The target is a bacterial Imm33-like domain-containing protein. Its binding site consists mostly of loops, with some strand and helix residues, and the binder is an antibody Fv.

Target sequence: MQNAARTLPNARQKQTCDKYQLPQHPPEDMVAIALDTLQSSPIYGTRIALPENGTISWFIHCGEHSSESGFYQALHTCHLEDTLPEVVPYLFLPEGTKFIIDRAGYEDVWTDETE

Starting design: VH: EVQLVESGGGLVQPGGSLRLSCAASGFTLGWDNMNWVRQAPGKGLEWVGEINFKPLDGTTHYAESVKGRFTISRDDSKNSLYLQMNSLKTEDTAVYYCARLNNLSVSASYDYFYKSPWGQGTTVTVSS VL: DIVMTQTPLSLSVTPGQPASISCKSSQSLPNLLGKTSLNWVLQKPGQSPQRLIYEASNRASGVPDRFSGSGSGTDFTLKISRVEAEDVGVYYCMQSYKGPTFGQGTKLEIK

Backbone model:
């Protein structure tokens, strides 16, 4: 699977946005991901409103969340194909979107009011 | 240009209180993990505590030596970080710096992350 | 807390000669896809600290290539291939994996 070009979604990314009737929003070049958690389930994604001059809106972790300073690492979005491919279909979901998925077909996608 | 400017240091008696400020410019402070670090006269750097990204929780963590006495907070409207120091001891005498120490930042370009600005520091002296 | 231990605590080096500083952590620092949260920080006399190395081996912007970092797990090294007069100061290793902590510092002086 080609890394979804940052300006254009692939078919599955378009499908995900259509399924939830949400606009397409290209991801940034980088995501925040808790790399020490990749063996855990479920998989969580949260797309925050991008701050002024911000470069990361996606926060991804698996299993238990931690607020420790070293919990998240920056990863180039294109590396998600190799690192955690399960999240790639969700990357074009707009700011304010959250998802919970697992590796067995569970999927829960919703939006909060824009924060 | 990214800058951090500490202020509020001074002379205080043991048992007293003091509030330090750190004004940020060139980036939005609330989108980074921010830290306080101190350096006693003639000594090395000692981490004091941190405040996590506000949008993700704003959770704070402290070095054991200051837990229960120091509180870190953030004011987004002023783009400023604070250190409230209570029950001060002579061993709290130091220059206090605010800093971005983590490898992750959501508020600036990737380049800001690698430059990791420190302020110039503010001096706190605790003596009778 | 993760304790960082540096050796030596002091170096006196003739200009043009190499220098090496060792840092050991009390716990293994994980290598998360090549990202190990180990940093080297320099504080020059009368100045605020500045980061030299991040992720164990990456030079911060503007840092000369005579500085290099290496290591993994619990053992990390900073090398200066040719010490110059402007390199004087105190060098700290710092882990940023769980609540940042610093080594004791290594003072570099010119002979």
């Amino acid at each position: 699977m080609q890394n979804a070009a940052r300006t254009l979604p692939n078919a599955r990314q378009k499908q995900t946005c259509d399924k939830y009737q949400l606009p397409q929003h290209p991801p940034e070049d980088m995501v925040a991901i808790a790399l020490d958690t990749l063996q855990s389930s479920p998989i969580y994604g949260t797309r925050i409103a991008l701050p002024e001059n911000g470069t990361i809106s996606w926060f991804i972790h698996c299993g238990e969340h931690s607020s420790e300073s070293g919990f998240y690492q920056a990863l180039h979005t294109c590396h998600l194909e190799d690192t955690l491919p399960e999240v790639v279909p969700y990357l074009f979901l707009p700011e304010g979107t959250k998802f919970i998925i697992d590796r067995a077909g569970y999927e829960d996608v919703w939006t909060d009011e824009t924060e | 240009e990214v800058q951090l400017v500490e202020s509020g240091g001074g002379l205080v008696q043991p048992g007293g209180s003091l509030r330090l400020s750190c004004a940020a410019s060139g980036f939005t402070l609330g989108w980074d993990n921010m830290n306080w670090v101190r350096q006693a006269p003639g000594k090395g750097l000692e981490w004091v505590g941190e405040i996590n990204f506000k949008p993700l929780d704003g959770t704070t963590h402290y070095a054991e030596s200051v837990k229960g006495r120091f509180t870190i907070s953030r004011d987004d409207s002023k783009n400023s970080l604070y250190l409230q120091m209570n029950s001060l001891k002579t061993e709290d005498t130091a220059v206090y710096y605010c800093a971005r120490l983590n490898n992750l930042s959501v508020s600036a370009s990737y380049d800001y992350f690698y430059k990791s600005p420190w302020g110039q520091g503010t001096t706190v002296t605790v003596s009778s | 807390d993760i304790v960082m231990t540096q050796t030596p605590l002091s170096l006196s080096v003739t200009p043009g000669q190499p220098a090496s500083i060792s840092c050991k952590s009390s716990q293994s620092l994980p290598n998360l896809l090549g990202k190990t949260s180990l940093n080297w920080v320099l504080q020059k006399p009368g100045q605020s600290p500045q980061r030299l190395i991040y992720e164990a081996s990456n030079r911060a912007s503007g840092v000369p290539d005579r500085f290099s970092g290496s290591g993994s797990g619990t053992d990390f090294t900073l090398k200066i291939s040719r010490v110059e007069a402007e390199d004087v100061g105190v060098y700290y290793c710092m882990q940023s994996y769980k609540g940042p902590t610093f080594g004791q510092g290594t003072k570099l002086e010119i002979k």

All structures and effects on binding described here are computed predictions, not measurements. Numbering runs sequentially along each chain and follows no antibody scheme.

At the start, heavy CDR3 lies against target Pro51, Thr55, Ile56 and Phe59, while heavy CDR2 meets the target loop from Ser67 to Tyr72. Light CDR1 covers the helical target residues Leu35 and Asp36. Each mutant is made from, and compared with, the best design so far, called the incumbent.

## Light Y97H

Predicted binding is essentially unchanged by Y97H in light CDR3. The tyrosine hydrogen-bonds to target Asp36 and pairs its backbone with that of target Gly70. Histidine keeps only the backbone bond, which suggests that the link to Asp36 contributes little. The starting design remains the incumbent.

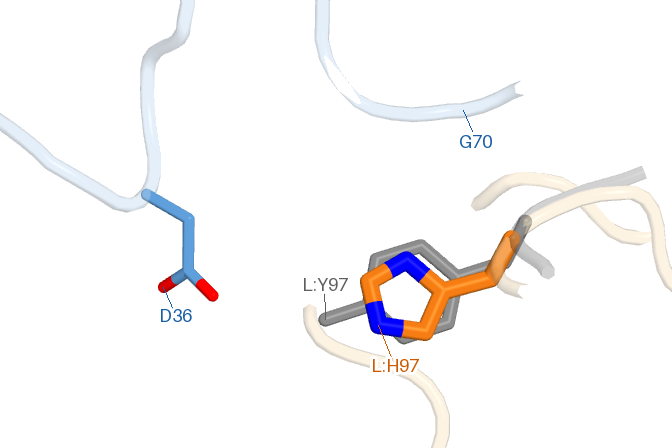
Light Y97H, with the old side chain in gray, the new one in orange, and target Asp36 and Gly70 in blue. In every panel, a dashed line is a polar contact in that particular model; some don't hold up in repeat predictions, and the text doesn't count them.

## Heavy Y110L

The replacement Y110L, in heavy CDR3, leaves predicted affinity about level. Tyrosine rests against target Met30, whereas leucine finds no lasting partner. That packing appears dispensable, but giving it up brings no advantage, and the tyrosine stays.

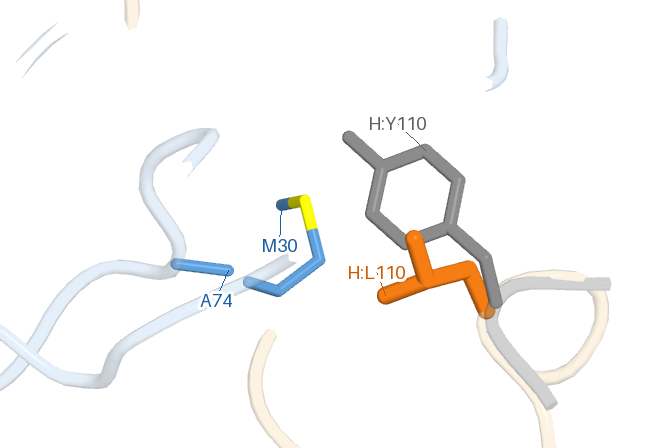
Heavy Y110L, shown with target Met30 and Ala74.

## Heavy W31Y, A108S and Y110G

This mutant combines W31Y in heavy CDR1 with A108S and Y110G in heavy CDR3, and predicted binding is greatly reduced. In the incumbent, heavy Trp31 covers target Ile48 and Pro51, the backbone of heavy Ala108 bonds to target Thr55, and heavy Tyr110 touches target Met30.

The mutant cannot be placed reliably on the target, so its contacts are unknown. A smaller ring may cover the nonpolar patch less well, and glycine may loosen CDR3, but no replacement can be blamed individually. None is kept.

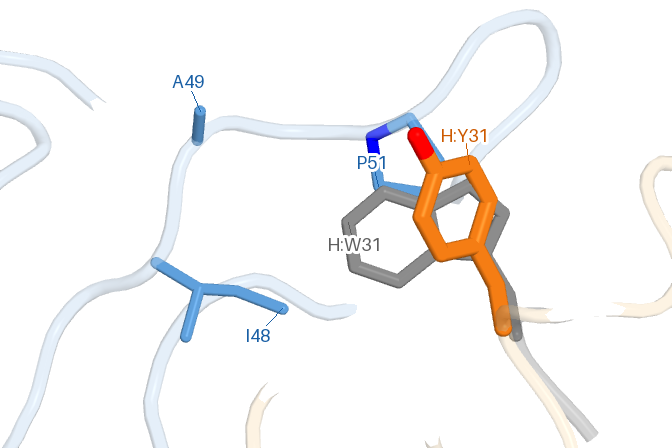
Heavy W31Y laid onto the incumbent's pose, with target Ile48, Ala49 and Pro51.

## Heavy S107Y

With S107Y in heavy CDR3, predicted binding is improved. Serine only grazes the target loop from Pro51 to Gly54, while tyrosine packs against Pro51, Asn53 and Gly54. A broad ring suits the surface offered by proline and exposed backbone, which probably explains the gain.

Next door, heavy Val106 adds a backbone bond with target Ile56, and further away heavy Leu56 reaches target Ser69 and Phe71. Heavy Tyr110 leaves target Met30 and light Tyr97 releases target Asp36, contacts that already looked expendable. This mutant becomes the incumbent.

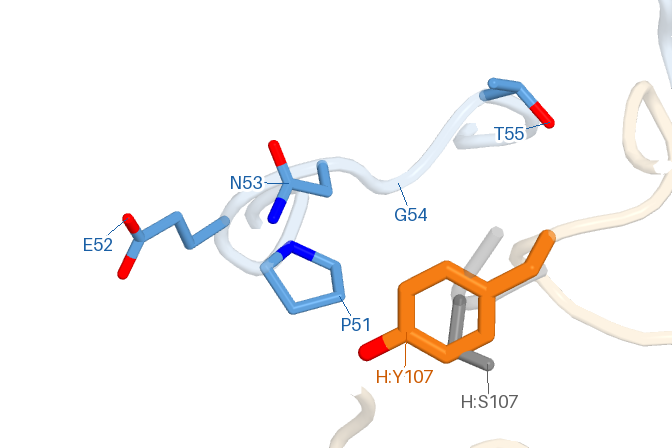
Heavy S107Y beside the target loop from Pro51 to Thr55.

## Heavy W31F, L56V and S109R

Predicted affinity is far lower when the heavy chain carries W31F in CDR1, L56V in CDR2 and S109R in CDR3. Beforehand, heavy Trp31 lies on target Ile48 and Pro51, heavy Leu56 sits among target Ser67, Ser69, Phe71 and Tyr72, and heavy Ser109 just brushes target Thr55.

No dependable arrangement of the complex emerges. Shrinking the packing residues could be responsible, as could adding a bulky, charged arginine. Another large loss involving heavy Trp31 hints that its indole matters, without isolating it. The incumbent stands.

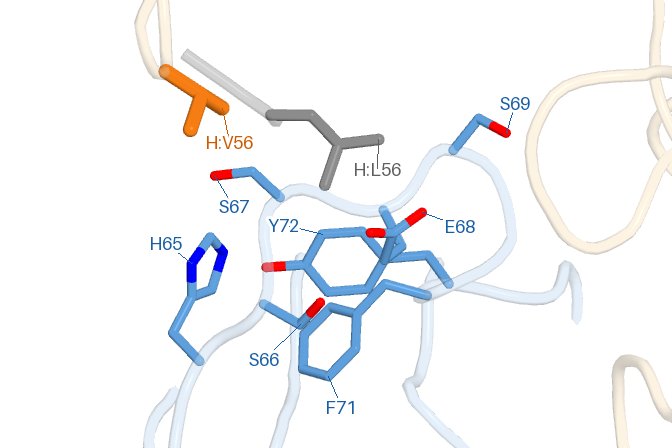
Heavy L56V superimposed on the incumbent's pose, with target Ser67, Ser69, Phe71 and Tyr72 among the residues drawn.

## Heavy N52E and L56N, light L32R

Together, N52E and L56N in heavy CDR2 and L32R in light CDR1 sharply reduce predicted binding. Heavy Asn52 ordinarily bonds to the backbone of target Ser67 and touches Ser69, with heavy Leu56 packed along the same loop. Light Leu32 contacts target Leu35, Asp36 and Gln73.

The mutant's position is too uncertain to assign new contacts. Glutamate might be repelled by target Glu68, asparagine offers less packing surface than leucine, and arginine may fit poorly beside target Leu35. These possibilities cannot be separated, and the mutant is dropped.

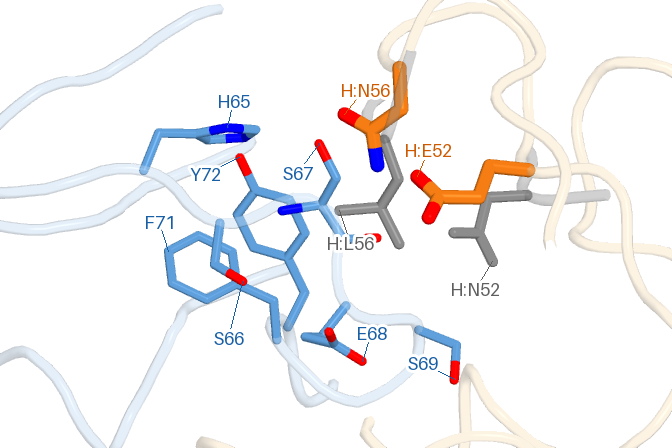
Heavy L56N and N52E laid onto the incumbent's pose, beside target His65 to Ser69, Phe71 and Tyr72.

## Heavy L56I

On its own, L56I in heavy CDR2 lowers predicted affinity. Leucine contacts target Ser67, Ser69, Phe71 and Tyr72. Isoleucine retains only Tyr72 from that set and picks up target His65.

The surroundings shift too: heavy Pro55 gains target Ile48, for example, but heavy Val106 loses target Phe59 and heavy Thr59 loses target Ser67. Since the isomers match in size, shape is the likely cause, with branching next to the backbone fitting this loop less well. Leucine is retained.

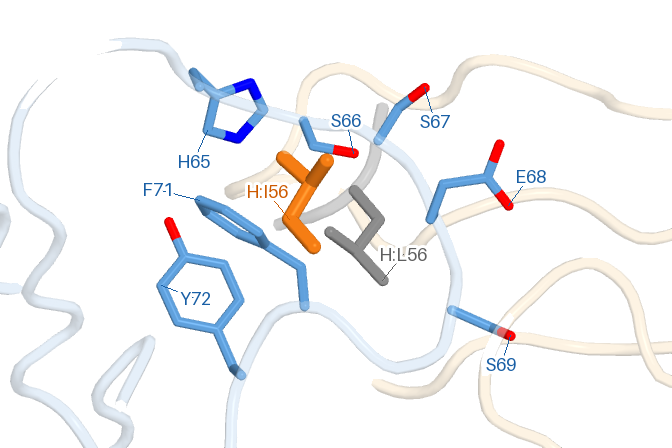
Heavy L56I with target loop residues including His65, Ser69, Phe71 and Tyr72.

## Heavy D57E and Y107G, light L32S

Predicted binding is reduced for the combination of D57E in heavy CDR2, Y107G in heavy CDR3 and L32S in light CDR1. Heavy Asp57 has only marginal contact with target His65, and glutamate has no steady contact at all. Glycine at heavy 107 gives up the ring's packing on target Pro51, Asn53 and Gly54.

Light Ser32 still touches target Leu35 and now hydrogen-bonds to Asp36, but loses Gln73. Given the earlier gain from heavy Tyr107, its removal is a plausible cause, although the other replacements may contribute. Nothing is carried forward.

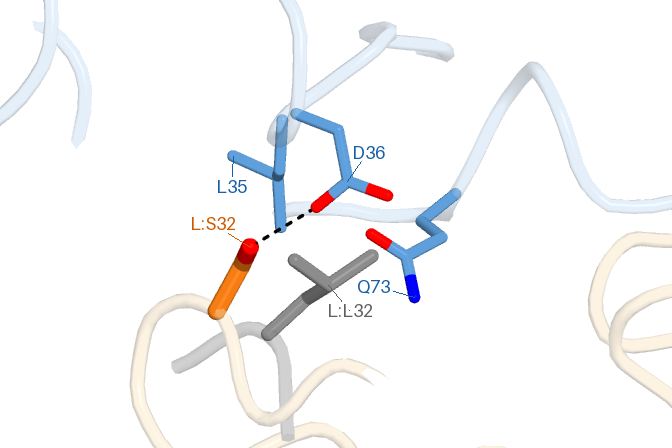
Light L32S next to target Leu35, Asp36 and Gln73.

## Heavy V106G

The single replacement V106G in heavy CDR3 gives much lower predicted affinity. Valine nestles against target Ile48, Pro51 and Phe59 while its backbone pairs with target Thr55 and Ile56. With glycine, the complex has no trustworthy predicted geometry.

Heavy Val106 therefore looks like an anchor, and it stays. Its branched side chain probably both fills the hydrophobic patch and favors the extended backbone needed for those hydrogen bonds, and glycine would do neither.

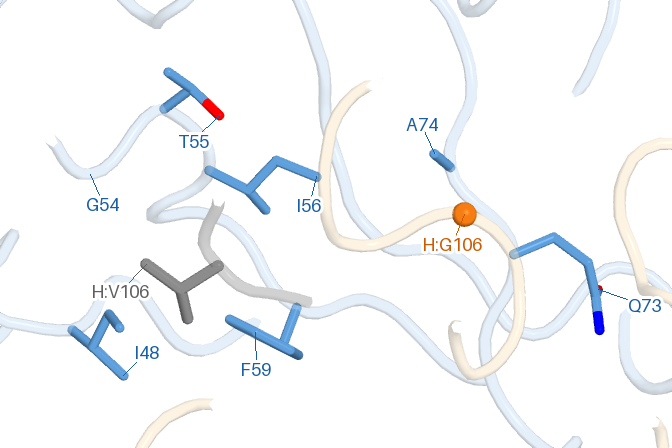
Heavy V106G overlaid on the incumbent's pose, with target residues including Ile48, Thr55, Ile56 and Phe59.

## Heavy T59L

In heavy CDR2, T59L reduces predicted binding. Both threonine and leucine touch target Ser67, so the direct contact does not explain the difference. However, heavy Asn52, heavy Leu56 and light Gly99 all lose interactions with target Ser69. The larger side chain may disturb the seating of this loop, a cost that new contacts with target Ser67 and Thr55 apparently do not offset. Threonine is kept.

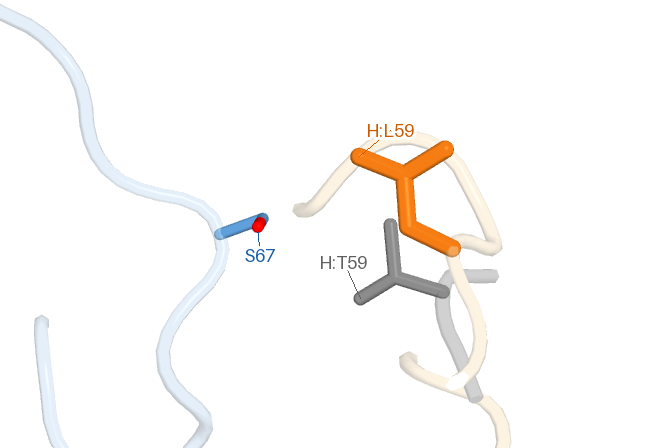
Heavy T59L alongside target Ser67.

## Heavy Y107G, light L33Y and K98R

A mutant bearing Y107G in heavy CDR3, L33Y in light CDR1 and K98R in light CDR3 has lower predicted affinity. Light Tyr33 keeps leucine's contact with target Leu35 and extends to Leu38 and Thr83. Light Arg98, like the lysine before it, only skims target Glu68.

Meanwhile, the packing of heavy Tyr107 disappears, and heavy Val106 loses backbone bonds to target Thr55 and Ile56. Both mutants containing Y107G fall behind, which supports a role for the ring but leaves the light replacements unresolved. The incumbent holds.

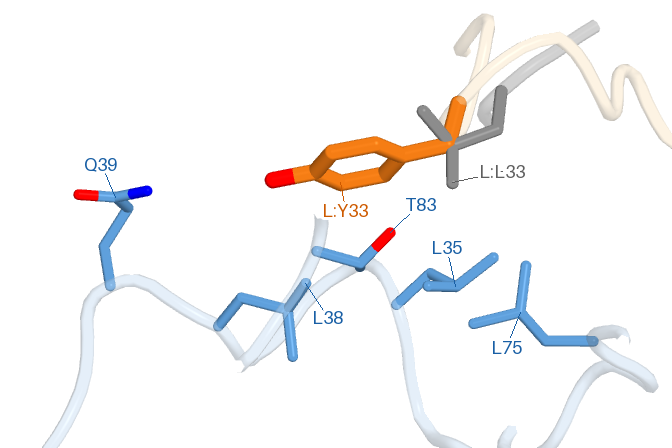
Light L33Y with target Leu35, Leu38, Gln39, Leu75 and Thr83.

## Heavy N52L

Predicted affinity is higher with N52L in heavy CDR2. Asparagine hydrogen-bonds to the backbone of target Ser67 and touches Ser69. Leucine forgoes the bond and lies along target Ser67, Glu68 and Ser69, while heavy Leu56 withdraws from Ser69.

Broader packing seems to be worth more here than the hydrogen bond, perhaps because burying an amide means stripping away its water. Even a polar loop presents carbon surfaces that leucine can cover. The replacement joins heavy S107Y in the new incumbent.

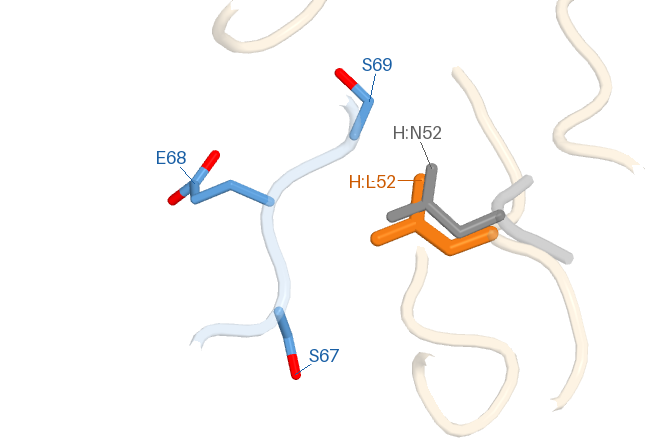
Heavy N52L beside target Ser67, Glu68 and Ser69.

## Heavy L56Q, A108G and Y112E

Combining L56Q in heavy CDR2 with A108G and Y112E in heavy CDR3 improves predicted binding. Where heavy Leu56 touches target Phe71 and Tyr72, glutamine packs against target His65 and Tyr72 and hydrogen-bonds to the backbone of Ser66 and Glu68. Its methylene groups can preserve packing while its amide reaches the main chain.

Heavy Gly108 forms a backbone bond to target Thr55, which the alanine scarcely reaches in the incumbent, though heavy Val106 gives up a bond to that residue. Neither tyrosine nor glutamate at heavy 112 has a stable target contact. Elsewhere, heavy Glu50 gains a bond to target Ser69. Glutamine offers the most visible explanation, but the credit belongs to the set, and all three replacements enter the incumbent.

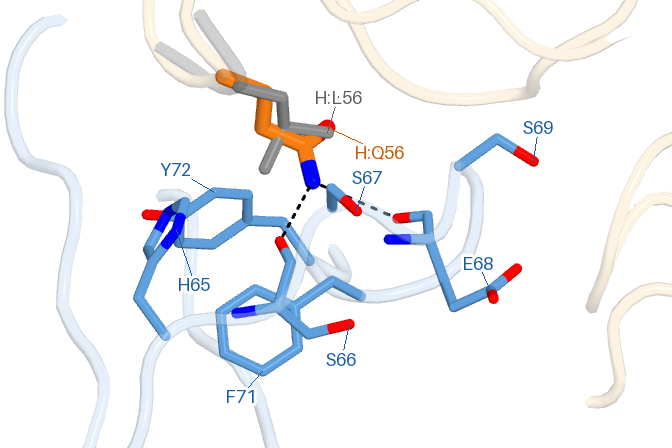
Heavy L56Q with target loop residues including His65, Ser66, Glu68 and Tyr72.

## Light L32F

Predicted binding stays much the same after L32F in light CDR1. Phenylalanine meets target Leu35, Asp36 and Gln73 just as leucine does, so the position seems to accept a larger hydrophobe without rewarding it. Light Tyr97 gains a backbone bond to target Ser69 as heavy Glu50 loses its own bond there. The incumbent keeps leucine.

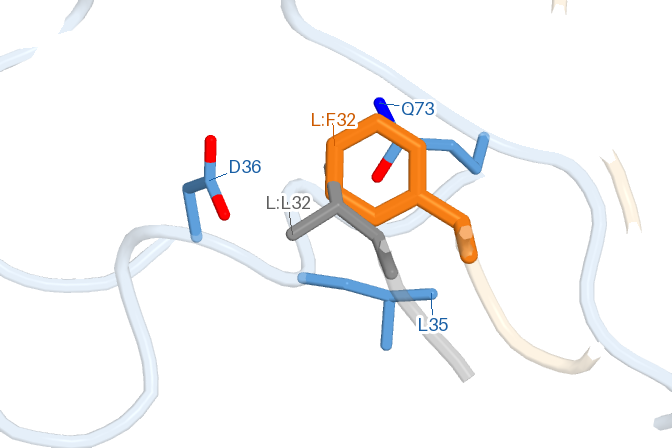
Light L32F, shown with target Leu35, Asp36 and Gln73.

## Light G99Y

Introducing G99Y into light CDR3 lowers predicted affinity. Glycine sits at the fringe of target Glu68 and Ser69, and tyrosine, for all its size, hardly engages Ser69. Other residues actually gain hydrogen bonds, so the contacts do not account for the result. The loop may need glycine's small size or backbone freedom, and the replacement is discarded.

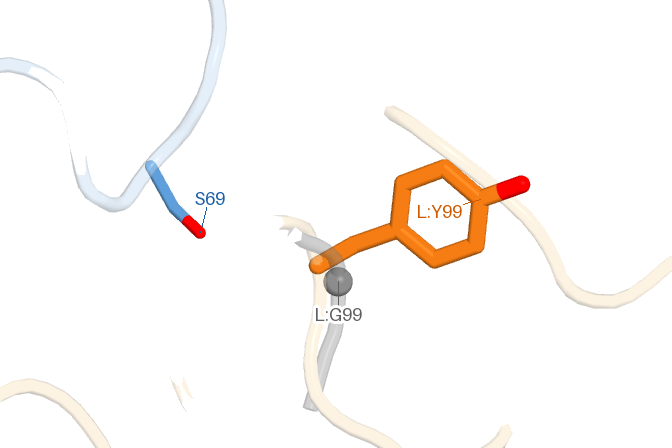
Light G99Y near target Ser69.

## The resulting design

The best design carries heavy N52L, L56Q, S107Y, A108G and Y112E with the original light chain. Its predicted affinity is far higher than that of the start, and its interface is modelled with confidence.

Final design: VH: EVQLVESGGGLVQPGGSLRLSCAASGFTLGWDNMNWVRQAPGKGLEWVGEILFKPQDGTTHYAESVKGRFTISRDDSKNSLYLQMNSLKTEDTAVYYCARLNNLSVYGSYDEFYKSPWGQGTTVTVSS VL: DIVMTQTPLSLSVTPGQPASISCKSSQSLPNLLGKTSLNWVLQKPGQSPQRLIYEASNRASGVPDRFSGSGSGTDFTLKISRVEAEDVGVYYCMQSYKGPTFGQGTKLEIK

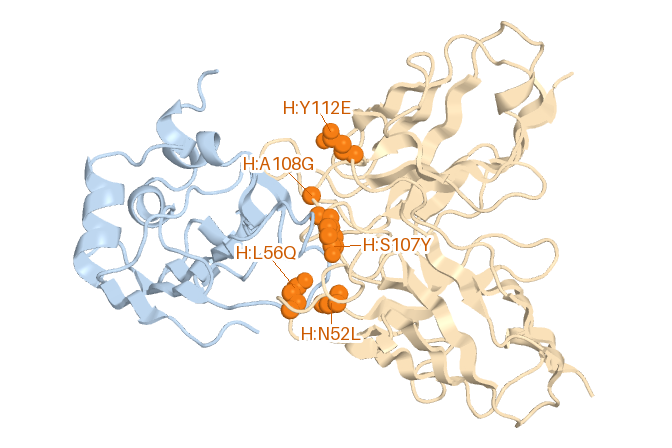
The whole final complex, with the target in pale blue, the binder in pale orange and side chains that differ from the start as orange spheres.

## What the target wants

The predictions favor a heavy CDR3 with a compact hydrophobic valine at 106, seated on target Ile48, Pro51 and Phe59 and paired by backbone with Thr55 and Ile56. Beside it, they favor tyrosine at heavy 107 over target Asn53 and Gly54. Heavy Trp31 shares the nonpolar patch and is prudent to keep, although it is never replaced alone.

Along target His65 to Tyr72, the preferred combination is leucine at heavy 52 for packing, a small threonine at heavy 59, and glutamine at heavy 56 for bonds to the target backbone, the last supported only together with heavy Gly108 and Glu112. At target Leu35 and Asp36, leucine or phenylalanine serves about equally at light 32.

The predictions argue against glycine at heavy 106 and probably 107, isoleucine at heavy 56, leucine at heavy 59 and tyrosine at light 99. Contact with target Met30 and the bond from light Tyr97 to target Asp36 appear optional.